Designing a minibinder against a Pseudomonas aeruginosa colicin immunity domain-containing protein

The target is a colicin immunity domain-containing protein from Pseudomonas aeruginosa.

Target sequence: MSKAMVDLAKQLVESKIGGSEFASKFFSQWRAERASGQLRGDDKNLGSCLSELFSLADSCVDGERVNQSDLTEVELRAEVKSTLARFKYI

Starting binder: MSKTSKIYYKFLKKIIGNEKLKEKLISKNPKFDNLFEFFASSEGDPELVEQFLKLNKDKIEQMIKIVKQ

Modelled complex:
């Protein structure tokens, strides 16, 4: 696992990218790292952080909520900021 | 792993092994493909799988409901 997806999350928190762009780039990076074998990792803190970020990215919606976990861009940014702080990346 | 997490784990293993069920779920909600991707990526890491199952409980329950229809 690389820190590229954490860096994307930081850009979201800093309002440099929106929730839709964050989610799209996050999943593209995840799939690329899986394909190259980079997702294998010994960093438990990073792995747990990326698992939460994955779930948050998957929960971002632009419209009507379907699932209880669905988040607006504002809510997504707040949750991502909280996650990064808890795992000590900010 | 809790009893609930074992149920979700077995369900997702069944879905990954059955392309027709997987396609049915993706046709109902294309975002489910992301969850299948994560589940496949987390195999071999029990702590990560457990965390994933807990974090995505509501989405997995939605999948179960759709499969039962």
């Amino acid at each position: 696992m690389s820190k590229a997806m954490v860096d994307l999350a930081k850009q979201l928190v800093e309002s440099k990218i929106g929730g839709s762009e964050f989610a799209s780039k996050f999943f593209s990076q995840w799939r690329a790292e899986r394909a190259s074998g980079q997702l294998r990792g010994d960093d438990k803190n990073l792995g747990s952080c990326l698992s939460e970020l994955f779930s948050l990215a998957d929960s971002c919606v632009d419209g009507e909520r379907v699932n209880q976990s669905d988040l607006t861009e504002v809510e997504l940014r707040a949750e991502v900021k909280s996650t990064l702080a808890r795992f000590k990346y900010i | 792993m809790s009893k609930t997490s074992k149920i979700y784990y077995k369900f997702l293993k069944k879905i990954i092994g059955n392309e027709k069920l997987k396609e049915k779920l993706i046709s109902k909600n294309p975002k489910f493909d992301n969850l299948f991707e994560f589940f496949a990526s987390s195999e071999g890491d029990p702590e990560l799988v457990e965390q994933f199952l807990k974090l995505n409980k509501d989405k997995i329950e939605q999948m179960i409901k759709i499969v039962k229809q």

All structures and binding outcomes here are computational predictions, and none has been measured.

1. The binder's Glu37 rests against target Trp30 and forms salt bridges with target Arg31 and Arg34. Is the design a worse binder after p.Glu37Trp? Yes, it is predicted to bind worse, and the starting design remains the running best. The variant cannot be placed reliably on the target, plausibly because a bulky, neutral ring cannot supply the negative charge that suits those arginines.

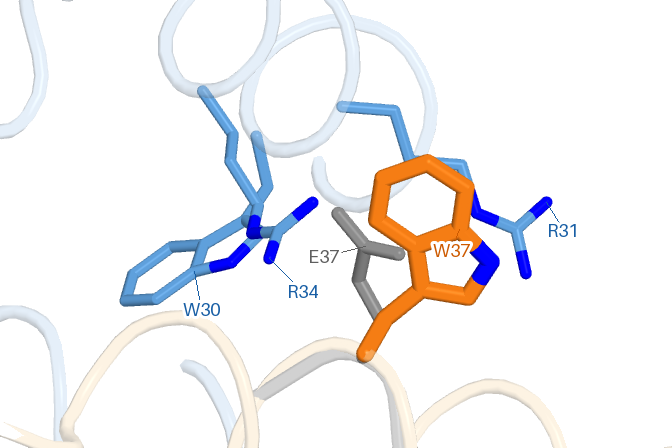
The p.Glu37Trp site, with the old side chain gray, the new one orange, and target Trp30, Arg31 and Arg34 blue. Each close-up shows one of several predicted models, with close polar atoms joined by dashes; a bond that most other predictions lack is treated as absent in the text.

2. Would I regret ordering p.Asp58Tyr, given that binder Asp58 hydrogen-bonds to the backbone and side chain of target Ser69? Not really; predicted binding is about the same, though the replacement is not kept. Tyrosine lies against target Asn67 and Ser69 and hydrogen-bonds to Asn67, apparently trading one hold on this loop for another.

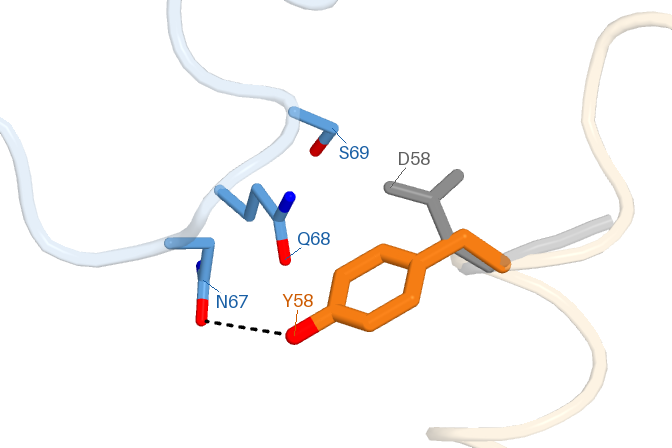
The p.Asp58Tyr site beside target Asn67, Gln68 and Ser69.

3. Binder Ser41 touches and hydrogen-bonds to target Trp30, while binder Lys59 forms a salt bridge with target Asp58 and a hydrogen bond with target Ser59. Is p.Ser41Met with p.Lys59Ser an upgrade? No, it is a large predicted downgrade, and both are dropped. No dependable bound arrangement emerges. Lost polar contacts may be responsible, but neither replacement can be blamed alone.

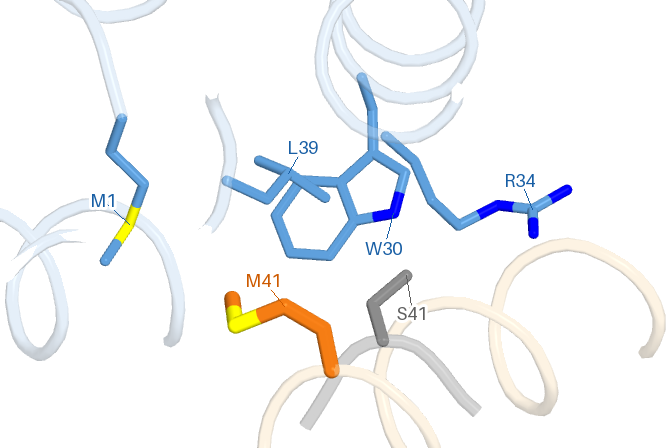
The p.Ser41Met site with target Met1, Trp30, Arg34 and Leu39.

4. The replacement p.Glu47Asp shortens a binder side chain that forms a salt bridge with target Lys44. If I need a binder at least as good as the running best, does this one clear the bar? Yes, it roughly matches it in prediction, without displacing it. Aspartate only grazes Lys44, suggesting that this salt bridge contributes little.

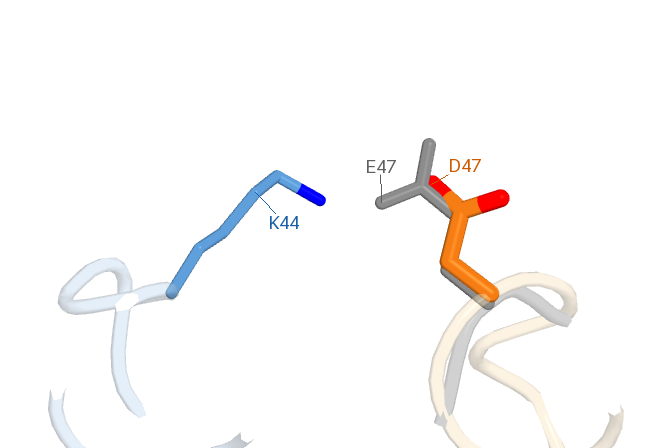
The p.Glu47Asp site with target Lys44.

5. Binder Leu35 leans on target Asp58, and binder Leu48 just brushes target Gly47 and Ser51. Should p.Leu35Lys and p.Leu48Ala go into affinity maturation? No; together they are predicted to undermine binding. The variant's position on the target is uncertain, so no new contacts explain the result, though losing hydrophobic side chains might unsettle the binder's helices.

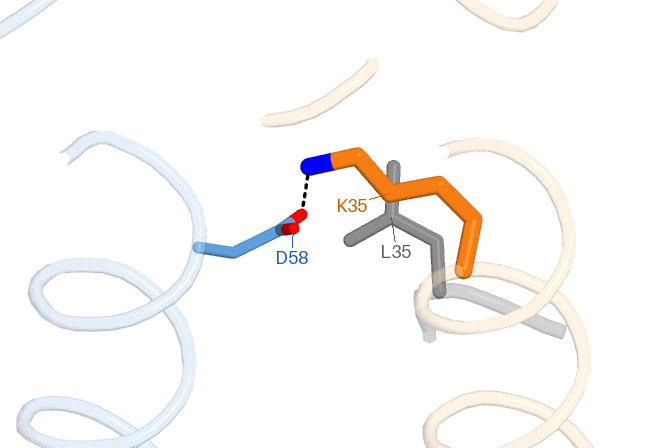
The p.Leu35Lys site with target Asp58.

6. Binder Asn34 nestles against target Phe27 and Phe54 and hydrogen-bonds to target Arg31 and Asp58. Does p.Asn34Val make a worse binder than the running best? Yes, modelled binding is worse, and asparagine stays. The complex is no longer predicted with confidence, probably because valine's side chain cannot make those hydrogen bonds.

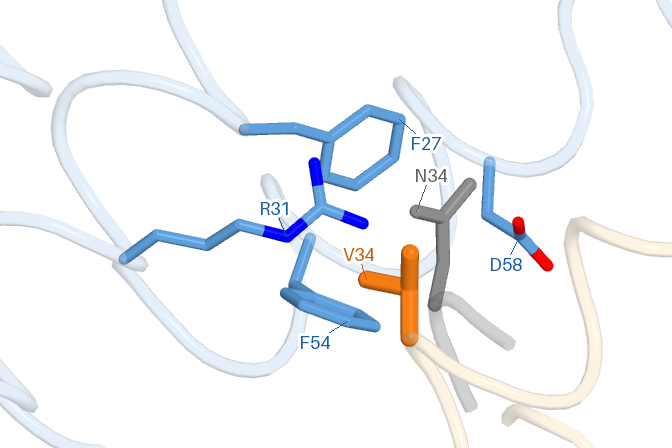
The p.Asn34Val site among target Phe27, Arg31, Phe54 and Asp58.

7. Binder Leu48 hardly reaches target Gly47 and Ser51, whereas binder Leu55 sits against target Glu52. Is p.Leu48Tyr with p.Leu55Tyr something I'd regret ordering? Not really; computed binding is essentially unchanged, and the running best stands. Tyr48 meets target Met1, while Tyr55 contacts target Ser51 and Glu52 and hydrogen-bonds through its backbone to target Ser55. This surface seems to accommodate the rings without rewarding them.

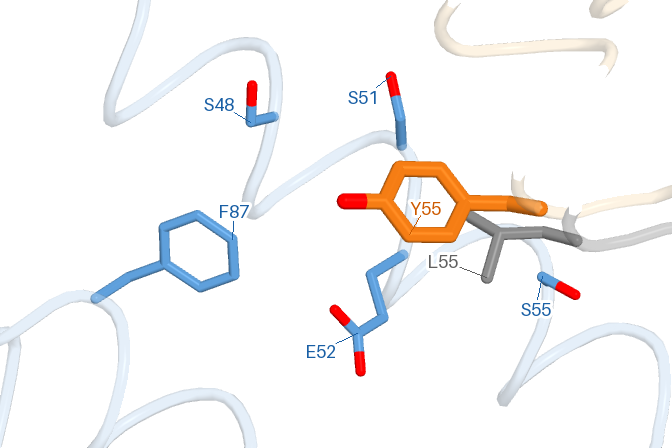
The p.Leu55Tyr site with target Ser48, Ser51, Glu52, Ser55 and Phe87.

8. Gly17, in the binder's first helix, has no lasting contact with the target. Is p.Gly17Lys an upgrade? Yes, a predicted upgrade, and it becomes the running best. Lysine makes no lasting contact either, so the interface does not explain the gain. Lysine favors helices more than glycine does and may steady the fold.

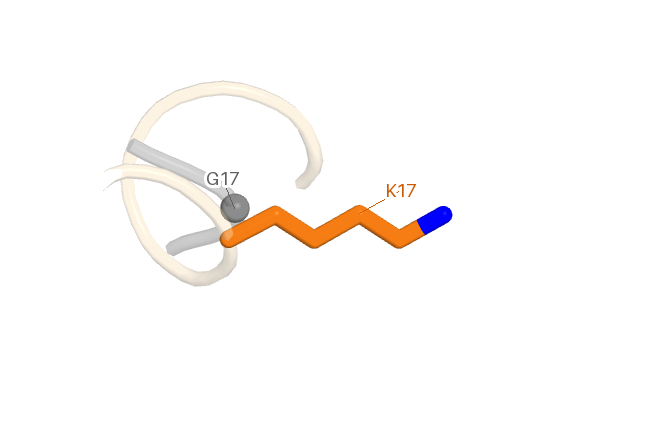
The p.Gly17Lys site, with no target residue near enough to draw.

9. Binder Lys31 hydrogen-bonds to the backbone of target Asp58 and Cys60, and binder Glu37 pairs with target Arg31 and Arg34. Is a variant carrying p.Lys31Asn and p.Glu37Phe at least as good as the running best? No, it is predicted to fall far short and is discarded. It finds no convincing placement. As in trial 1, a ring replaces the acid facing the arginines, a likely cost, although losing the lysine may also matter.

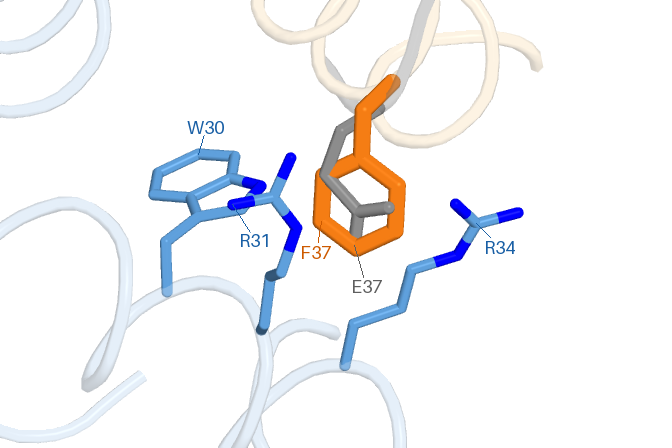
The p.Glu37Phe site with target Trp30, Arg31 and Arg34.

10. Binder Lys31 holds the target backbone at Asp58 and Cys60, while binder Glu47 pairs with target Lys44. Do p.Lys31His and p.Glu47Met belong in affinity maturation? No; the pair is expected to weaken binding. His31 hydrogen-bonds to target Asp58 but not Cys60, and Met47 touches target Lys44 without a salt bridge. Since that bridge seemed dispensable in trial 4, suspicion falls on position 31, though this trial does not isolate it.

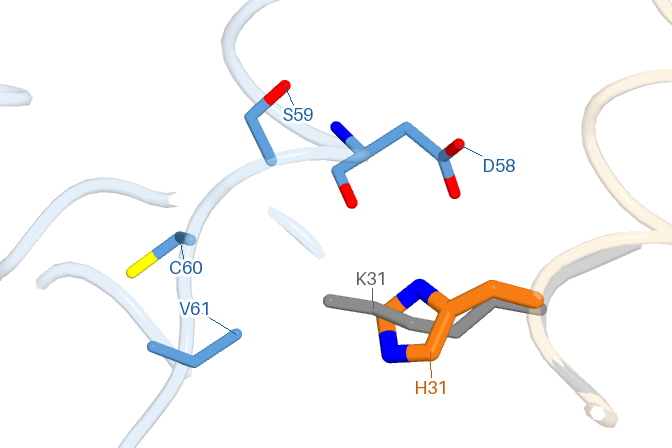
The p.Lys31His site with target Asp58, Ser59, Cys60 and Val61.

11. Binder Ser41 hydrogen-bonds to target Trp30, and binder Leu55 lies against target Ser51 and Glu52. Is binding worse after p.Ser41Asp and p.Leu55Gly? Yes, the prediction is worse, so neither is kept. Asp41 forms a salt bridge with target Arg34, but Gly55 scarcely reaches the target. The binder shifts, and its Lys31 loses the bond to target Asp58 while its Asn34 leaves target Phe54. Glycine may cost packing and helix stability, but either replacement could drive the shift.

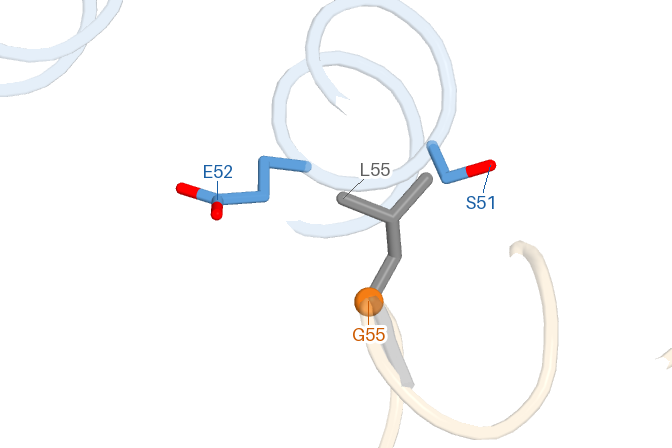
The p.Leu55Gly site near target Ser51 and Glu52, with the old binder laid onto the new pose.

12. Would I regret ordering p.Ser41Glu, which gives up the binder serine bonded to target Trp30? No, it improves predicted binding and joins the running best. Glu41 lies against target Trp30, Arg34 and Leu39 and forms a salt bridge with Arg34, which binder Glu37 releases. Length and negative charge together probably suit this site, though the earlier methionine and aspartate came with other replacements and give no clean comparison.

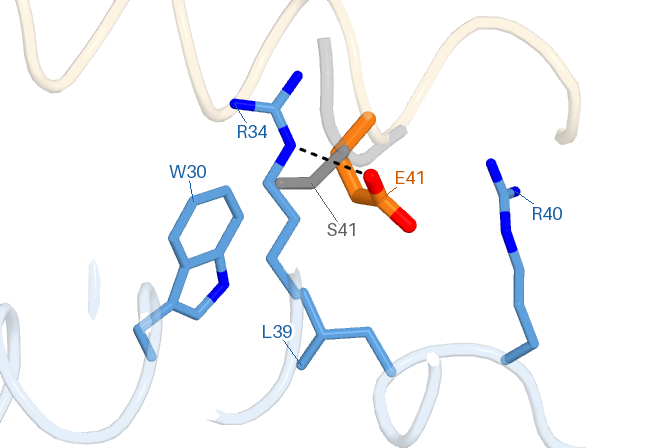
The p.Ser41Glu site with target Trp30, Arg34, Leu39 and Arg40.

13. Neither Ser27, in the binder's second helix, nor Phe32, in its third, touches the target consistently. Is p.Ser27Lys with p.Phe32Arg an upgrade? Yes, a computed upgrade, and both are carried forward. Lys27 still has no regular partner, but Arg32 forms a salt bridge with target Asp58 and hydrogen-bonds to target Asn67. Binder Glu37 also regains its bridge to target Arg34. The new contacts could explain the gain, but the credit belongs to the pair.

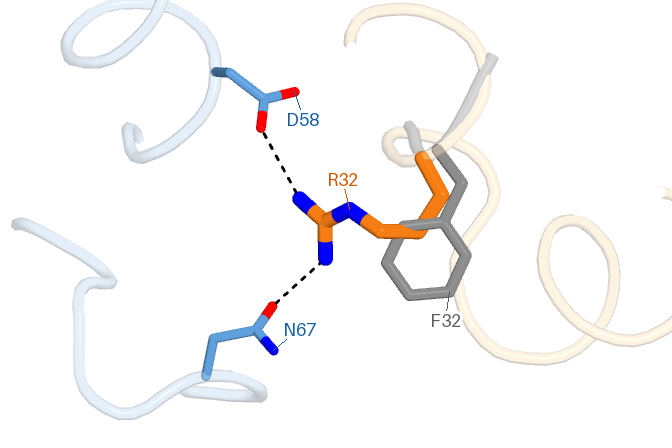
The p.Phe32Arg site with target Asp58 and Asn67.

14. Binder Leu35 rests on target Asp58, while binder Phe39 has no persistent target contact. With the running best as the bar, does p.Leu35Ile with p.Phe39Val clear it? Yes, it is predicted to surpass it and takes its place. Ile35 only skims target Asp58, and Val39 remains off the interface. Elsewhere, binder Gln51 gains a hydrogen bond to target Ser48, and binder Phe52 settles against target Phe54. The pair may act indirectly, by adjusting how the binder's helices fit together.

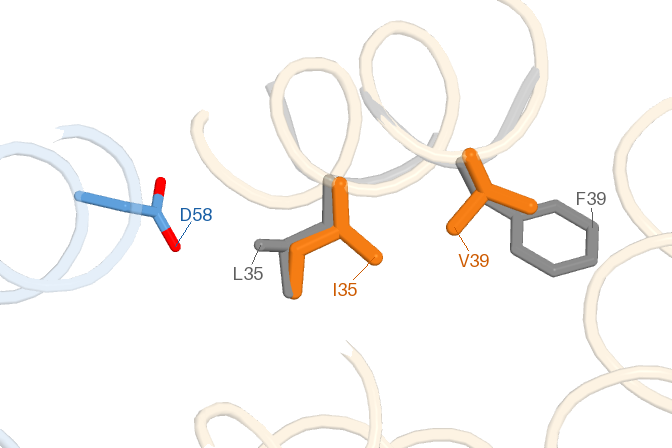
The p.Leu35Ile and p.Phe39Val sites with target Asp58.

15. Binder Arg32 engages target Asp58 and Asn67. Should p.Arg32Asp go into affinity maturation? No; it is predicted to undermine binding severely. Asp32 finds no stable partner, binder Lys31 loses its bond to the backbone of target Asp58, and the binder's own Asp58 releases the backbone of target Gln68 and Ser69. Reversing the charge probably turns attraction to target Asp58 into repulsion.

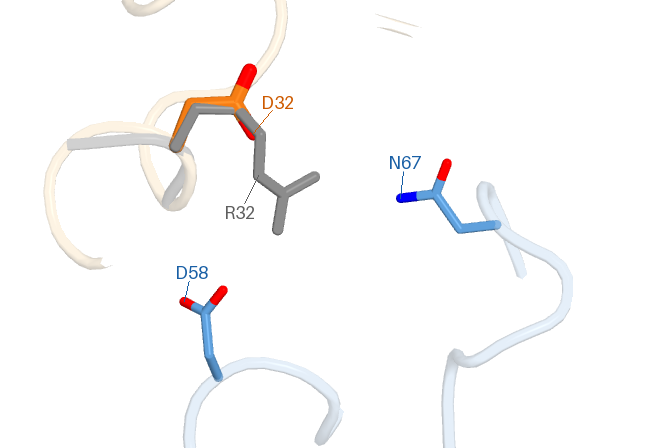
The p.Arg32Asp site with target Asp58 and Asn67.

16. Binder Asn34 still touches target Phe27 and Phe54 and hydrogen-bonds to target Arg31 and Asp58. Is the design a worse binder after p.Asn34Met? Yes, it is predicted to bind far worse, and the running best is unchanged. Methionine contacts target Phe27, Arg31 and Phe54 but makes none of those hydrogen bonds. Together with the valine result, this suggests that hydrophobic contact cannot substitute for them.

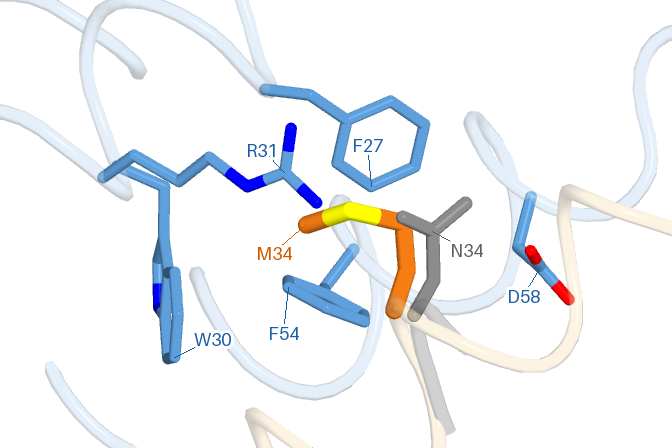
The p.Asn34Met site among target Phe27, Trp30, Arg31, Phe54 and Asp58.

The best design overall carries p.Gly17Lys, p.Ser27Lys, p.Phe32Arg, p.Leu35Ile, p.Phe39Val and p.Ser41Glu. It is predicted to bind far better than the starting design, with a confidently modelled interface.

Final binder: MSKTSKIYYKFLKKIIKNEKLKEKLIKKNPKRDNIFEFVAESEGDPELVEQFLKLNKDKIEQMIKIVKQ

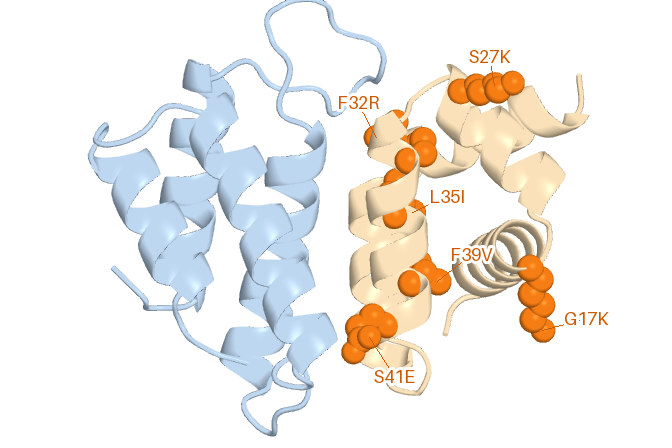
The whole final complex, with the target pale blue, the binder pale orange and the side chains that differ from the start as orange spheres.

What, then, does this target want from a binder? The predictions favor a third helix that matches the target's charges. Binder Lys31 and Arg32 meet the region around target Asp58, while binder Glu37 and Glu41 meet the patch formed by target Trp30, Arg31 and Arg34. Between them, binder Asn34 offers a compact amide that bonds to both target Arg31 and Asp58, and binder Phe38, never varied, lays a ring against target Trp30 and Phe54.

Along the binder's fourth helix, Phe52 and Leu55 supply packing, while Gln51, Asn56, Asp58, Lys59 and Gln62 supply polar contacts, mostly untested on their own. Aspartate at binder position 47, tyrosine at 58 and paired tyrosines at 48 and 55 are tolerated without predicted gain. Positions with little or no target contact also count, since the predictions favor lysine over glycine at 17, and isoleucine at 35 together with valine at 39.

The predictions argue against an acid at binder position 32, a hydrophobic side chain at 34 and an aromatic ring at 37. Less certainly, because the evidence comes from paired replacements, they also discourage giving up binder Lys31 or Lys59, putting lysine at 35, or cutting Leu55 down to glycine.